Student: Which surface of the target, the chemotaxis protein CheY from Hymenobacter, does this 83-residue minibinder cover?

Target: MPHLSPLRCLVIDDDPLSIQIVENCIASTDFLTSAGSCTSAVQAAEVLRTQSVDLLFLDVEMPLMSGLDLLRTLQNPPLVVLITSSQQYAVEAFEHDVVDYLVKPISYARFLKASQRALELATARPEPATPPETADFTFMKVDTKLVKVIFDEVRYVEALGDYVHVVTGQSKLIVYSTMKAVEEKFPAGLFVRVHRSFIVNLKRVQAIEDNSILIDGKHIPIGQTYTRDVFQRLNKF

Starting binder: SSEEINKAFDLTAEIVALLKKEEKTGDPKLLKKAKKKAKKLAKMIKKMRKKPPKNRQERLQRAGLAKNLPELEKRIEKREAAQ

Predicted starting complex, target first:
């Protein structure tokens, strides 16, 4: 088994017994670890601002602020498995691109299936299963197909919710992946993360102006916490 | 075993779901069903105590089940008194 860290899970449910049930399922699953639990959406929002969480187990029906309301407030949510007392929320769940939804009472078997799907999505490409650090290309899943992505043709990668846009000279590929996964997979000698939402190909940078990077006529912002690393990577005269 | 523990937590989830639905509907059939399942859970927990836990994780999981059962019984009794 590779040295992958387990997915860090936050459990959000207003009923302490419901929390304990999900925490036990997490404890029974070796690729998951608990990052804690919250009894309200407000508490969860605070935790998500201050901690690194990979996966939410999120109850829909909570007083004051529903689990769906919480999702709407998150700019870049982790992977989400919704837990609900009824199937009537299924359509709305699909609109939020959640990993799965579980109808109470949950069973371990159903929990495990949802968790395995979350693991597959979190590791959309097995690391470091295949490419040497010097590979010229990778395959990325677009809809139902694997598409060859030649690194030299990529201009930048942009975050889009649960997806990334891989922008080449002639096309935009919508790939189900995370910025973290792309950053780890794409050659570090060619690609640098310049913003929480952008990774750029250094060979395609045309100019840097006003804390922005110019690529193919597009101005890409450099995040304040990325500025030092970006300028260290530049081959300045 | 891991299978027995998971079945006990599944049963716990079933009881909680029944109690929450009963709180909304007042249906005494749901409360009777929850009580029957709680008795089954009590028997499962008692049977597990006859053998030592295999590891620390199982010990903690069993402690959780043992803690949860009285809380479920208390919720059931509270609802019975309200009927």

Tutor: Its first and third helices cover the target's helix from Leu17 to Ser28, the stretch from Lys104 to Tyr108, and an acidic loop around Asp15. All structures and binding changes here are computed, not measured in the lab. We compare each variant with the reference, the best design so far.

Student: Does Phe9Ser/Asn68Ile/Glu71Tyr strengthen binding?

Tutor: No, predicted binding gets much weaker. The binder's Phe9 rests on target Asn24, and its Asn68 and Glu71 on target Leu17. The variant has no reliable placement, so its contacts cannot tell us which substitution hurts.

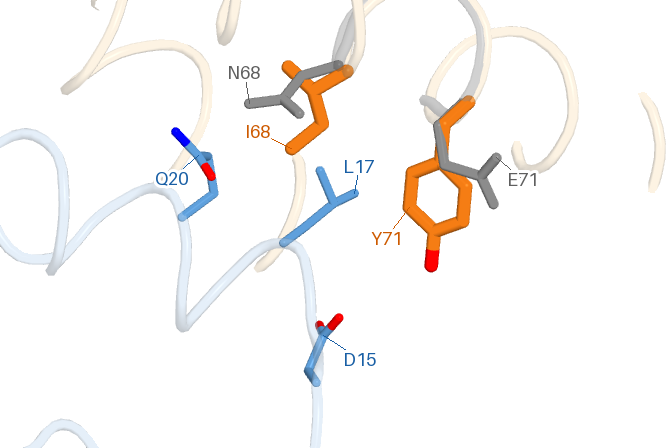
Asn68Ile/Glu71Tyr, overlaid on the earlier pose near target Asp15, Leu17 and Gln20, with old side chains gray, new ones orange and target residues blue. In every panel, a dashed line is a polar contact in that particular model; the discussion ignores those that don't recur across predictions.

Student: How does Ile5Tyr/Ala17Ile bind compared with the reference?

Tutor: About equally, the prediction says. Binder Tyr5 reaches target Tyr108, and Ile17 adds target Lys104 to alanine's contact with Pro105. Other contacts are traded, with binder Asn6 leaving Tyr108, so the gains may cancel out.

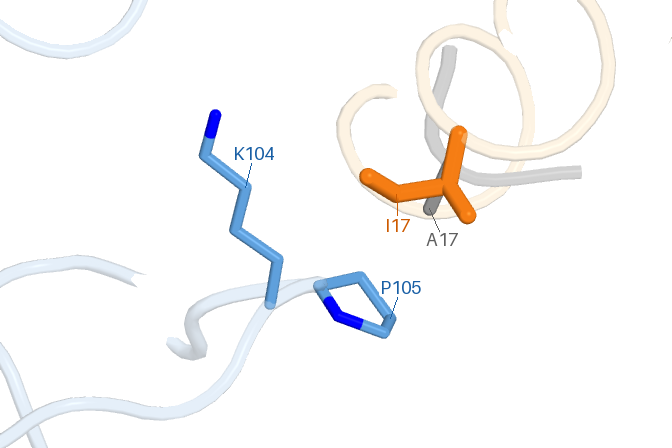
Ala17Ile beside target Lys104 and Pro105.

Student: Is binding diminished in Ala17Tyr/Gln57Arg/Leu60Lys?

Tutor: No, it is predicted to be enhanced, and this becomes the reference. Binder Tyr17 lies against target Lys104 and Pro105. Arg57 replaces a hydrogen bond to the backbone of target Ala27 with a salt bridge to Asp30, while position 60 makes no lasting contact either way. The ring and the charge pair could both help.

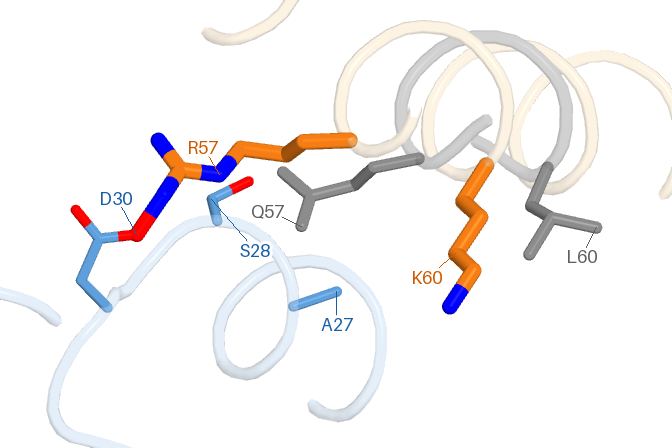
Gln57Arg/Leu60Lys near target Ala27, Ser28 and Asp30.

Student: Does Phe9Met/Ala13Gly favour or disfavour binding?

Tutor: It strongly disfavours predicted binding. Met9 keeps target Asn24 and adds Cys25, but Gly13 only grazes target Ile21, where alanine sat snugly. Glycine also tends to loosen helices, though losing the ring at 9 may matter too.

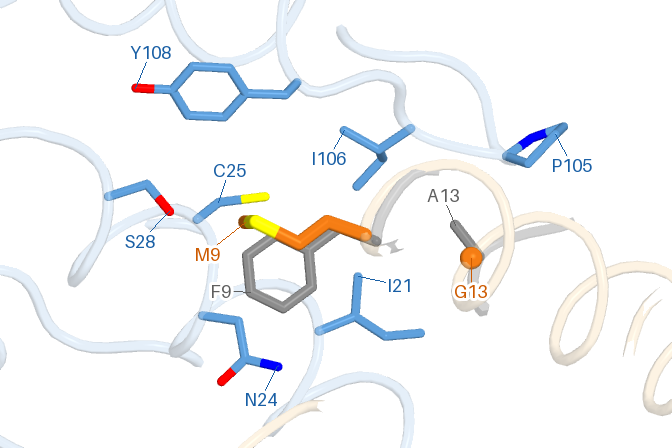
Phe9Met/Ala13Gly near target Ile21, Asn24, Cys25 and Pro105.

Student: With Ala13Leu/Val16Leu, should we expect improvement?

Tutor: No, expect no meaningful change. Binder Leu13 adds target Ile106 and Ser107, and Leu16 adds Ser18. However, the binder shifts and loses its salt bridge to Asp30 and a hydrogen bond from its Gln61 to Ser28, perhaps offsetting the extra packing.

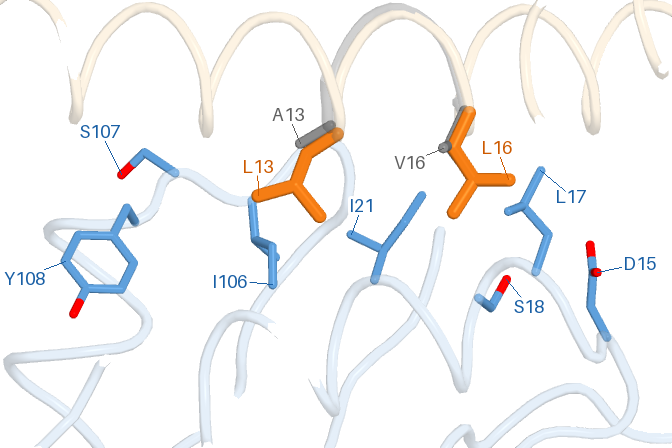
Ala13Leu/Val16Leu near target Ser18, Ile21 and Ile106, with the old binder overlaid on the new pose.

Student: True or false: Phe9Ala/Arg75Met would favour binding.

Tutor: False; predicted binding falls sharply. Ala9 no longer holds target Asn24. Met75 still touches target Leu17 but cannot form arginine's salt bridge with Asp15. Either loss could be responsible.

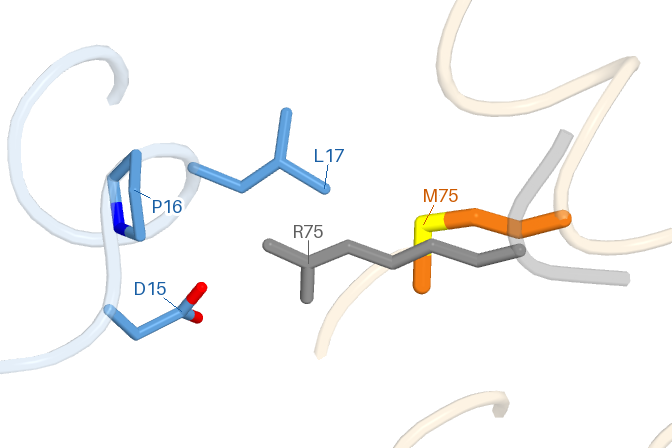
Arg75Met beside target Asp15, Pro16 and Leu17.

Student: Does Lys24Glu/Glu71Gly strengthen binding?

Tutor: No, modelled binding gets weaker. Binder Lys24 only brushes target Glu61 and Ser85, and glutamate there makes no stable contact, possibly because like charges repel. Gly71 gives up most of the contact with target Leu17.

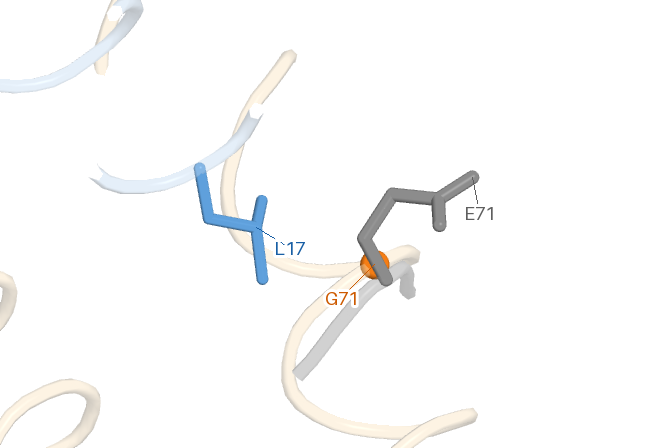
Glu71Gly beside target Leu17.

Student: How does Asn6Ala/Arg57Gln/Arg62Ile compare with the reference?

Tutor: It is predicted to bind more weakly. Ala6 loses target Tyr108, and Gln57 exchanges the Asp30 salt bridge for a hydrogen bond to the backbone of target Ser28. Position 62 has no persistent contact before or after, so the other two are likelier causes.

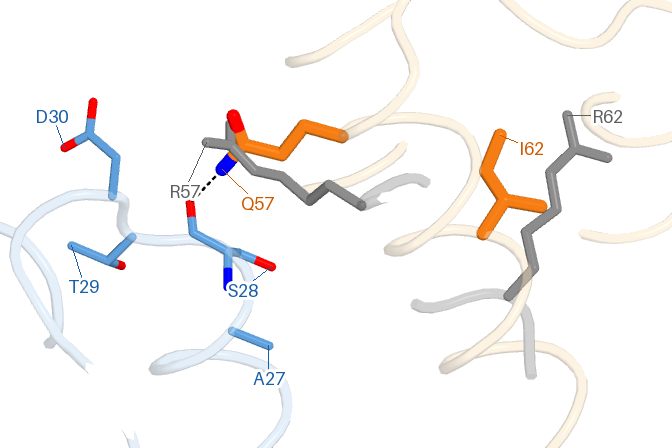
Arg57Gln/Arg62Ile with target Ala27, Ser28, Thr29 and Asp30.

Student: Is binding diminished in Ala13Leu/Tyr17Asp?

Tutor: Yes, greatly in the prediction, and the binder finds no convincing position. Leu13 is tolerated alongside Leu16, so suspicion falls on Asp17, which is short and charged where a ring covered target Pro105 and Lys104.

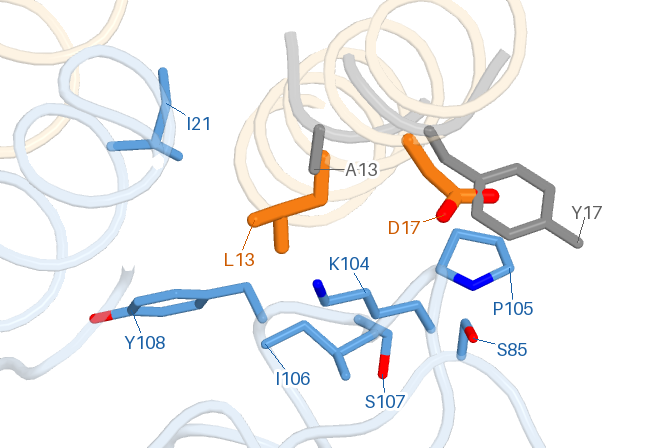
Ala13Leu/Tyr17Asp near target Ile21, Lys104 and Pro105.

Student: Does Ala13Phe/Gly64Ala favour or disfavour binding?

Tutor: It strongly favours predicted binding and becomes the reference. Binder Phe13 extends from target Ile21 to Cys25 and Ile106, apparently filling a hydrophobic hollow. Ala64 gains target Asn24 and may steady the third helix, while binder Phe9 moves from Asn24 to Cys25 and Tyr108. The two substitutions' shares cannot be separated.

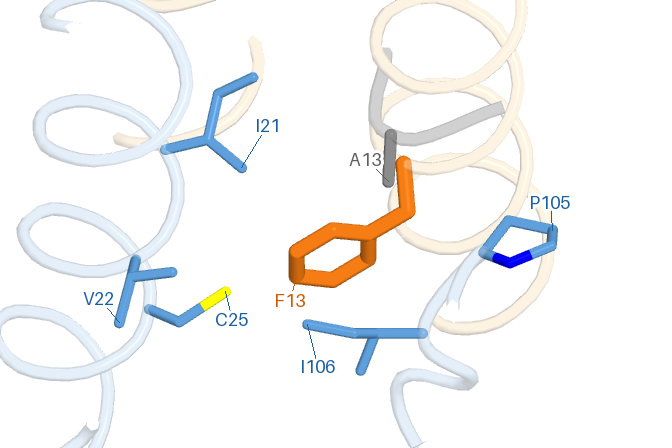
Ala13Phe among target Ile21, Val22, Cys25, Pro105 and Ile106.

Student: Should we expect Lys20Leu/Arg57Val to improve the binder?

Tutor: No, expect about the same binding. Leu20 keeps touching target Asp15 and loses a salt bridge to Asp13, but also removes a positive charge near target Lys104, which may compensate. Arg57 hardly meets the target in this reference, where binder Lys60 pairs with Asp30, so valine probably costs little.

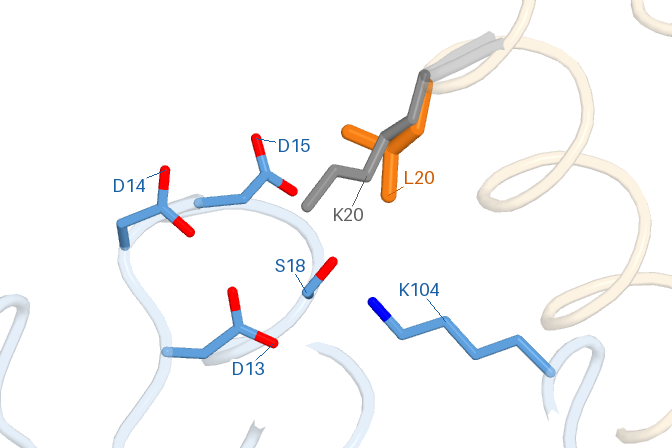
Lys20Leu near target Asp13, Asp14, Asp15 and Lys104.

Student: True or false: Asp10Lys/Phe13Tyr would favour binding.

Tutor: False; predicted binding is far weaker, with no trustworthy pose. Lysine replaces an aspartate that hydrogen-bonds to the backbone of target Tyr108, and tyrosine brings a hydroxyl to a ring in nonpolar surroundings. Either could be disruptive.

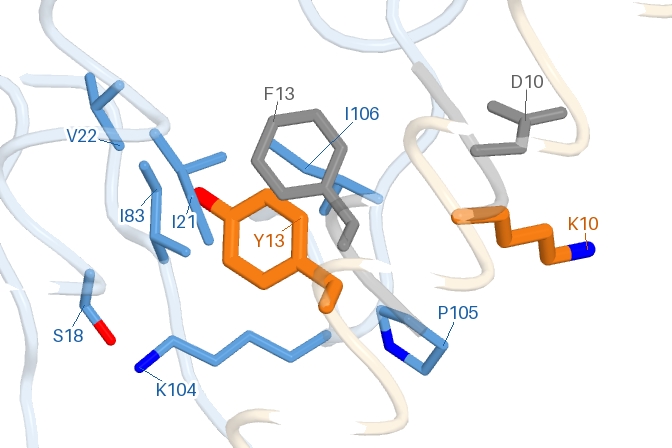
Asp10Lys/Phe13Tyr near target Ile21, Val22, Pro105 and Ile106.

Student: Does Phe9Tyr/Lys60Gln strengthen binding?

Tutor: No, computed binding gets much weaker. Tyr9 keeps target Tyr108 and hydrogen-bonds to Ser28, but leaves Cys25. Gln60 loses both target Ser28 and the Asp30 salt bridge. One new hydrogen bond seems a poor exchange.

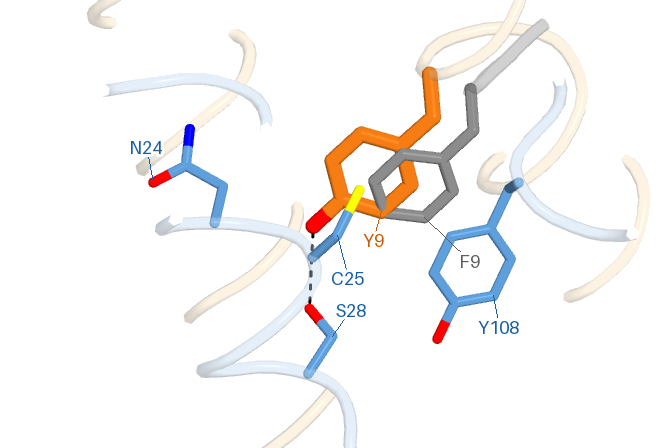
Phe9Tyr near target Asn24, Cys25, Ser28 and Tyr108.

Student: How does Phe9Lys/Val16Ala compare with the reference?

Tutor: It is predicted to bind far more weakly. Lys9 likewise trades target Cys25 for a hydrogen bond to Ser28, and Ala16 scarcely reaches target Leu17, which valine covered. Polar contacts gained elsewhere apparently cannot replace that packing.

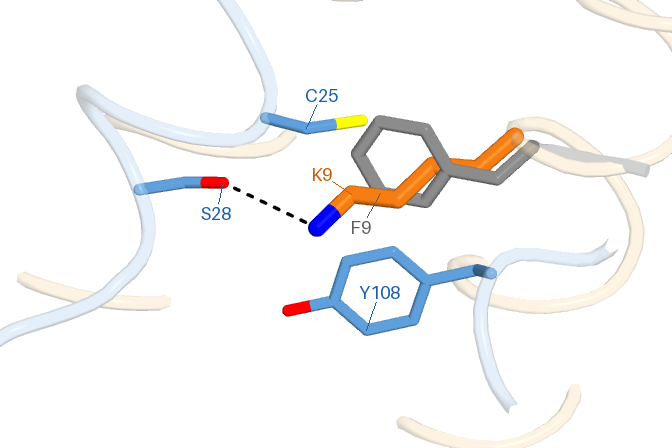
Phe9Lys near target Cys25, Ser28 and Tyr108.

Student: Is binding diminished in Phe9Trp/Glu71Leu?

Tutor: No, predicted binding is enhanced, making this the reference. Binder Trp9 keeps target Cys25 and Tyr108 and adds Asn24, while Leu71 rests on target Gln20 as glutamate did. Binder Lys20 also gains a salt bridge to target Asp59. The broader ring is a plausible cause, but it is not tested alone.

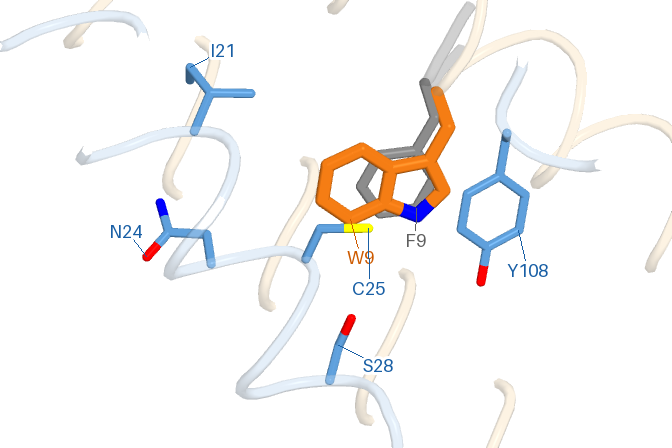
Phe9Trp among target Ile21, Asn24, Cys25, Ser28 and Tyr108.

Student: Which design comes out best overall?

Tutor: That one, with a confidently modelled interface and far better predicted binding than the start. It carries Phe9Trp/Ala13Phe/Ala17Tyr/Gln57Arg/Leu60Lys/Gly64Ala/Glu71Leu.

Final binder: SSEEINKAWDLTFEIVYLLKKEEKTGDPKLLKKAKKKAKKLAKMIKKMRKKPPKNRRERKQRAALAKNLPLLEKRIEKREAAQ

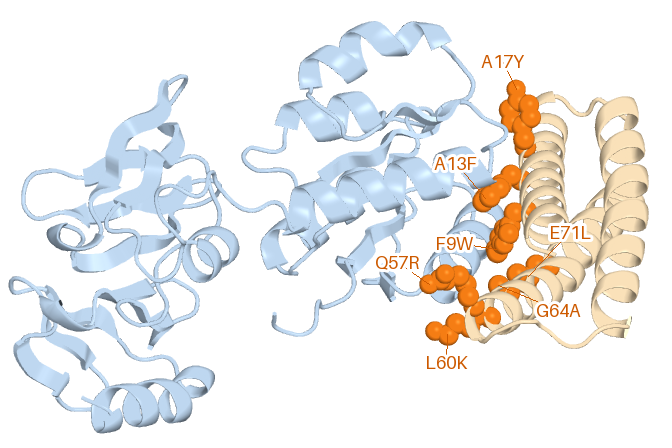
The whole final complex, with the target pale blue, the binder pale orange and side chains that differ from the start as orange spheres.

Student: So what does this target want from a binder?

Tutor: The predictions favour three aromatic residues along the binder's first helix: tryptophan at 9 against target Asn24, Cys25 and Tyr108; phenylalanine at 13 against Ile21, Cys25 and Ile106; and tyrosine at 17 over Lys104 and Pro105. Around them, they favour keeping binder Val16 and Leu72 on target Ile21, Asp10 at the Tyr108 backbone, and positive side chains facing target Asp30 and Asp15, here Lys60 and Arg75.

Since substitutions come in groups, these preferences are inferences. On that footing, avoid small, flexible or hydroxyl-bearing residues at binder position 9, glycine or tyrosine at 13, and aspartate at 17. Extra contacts alone do not ensure better predicted binding when others are lost in exchange.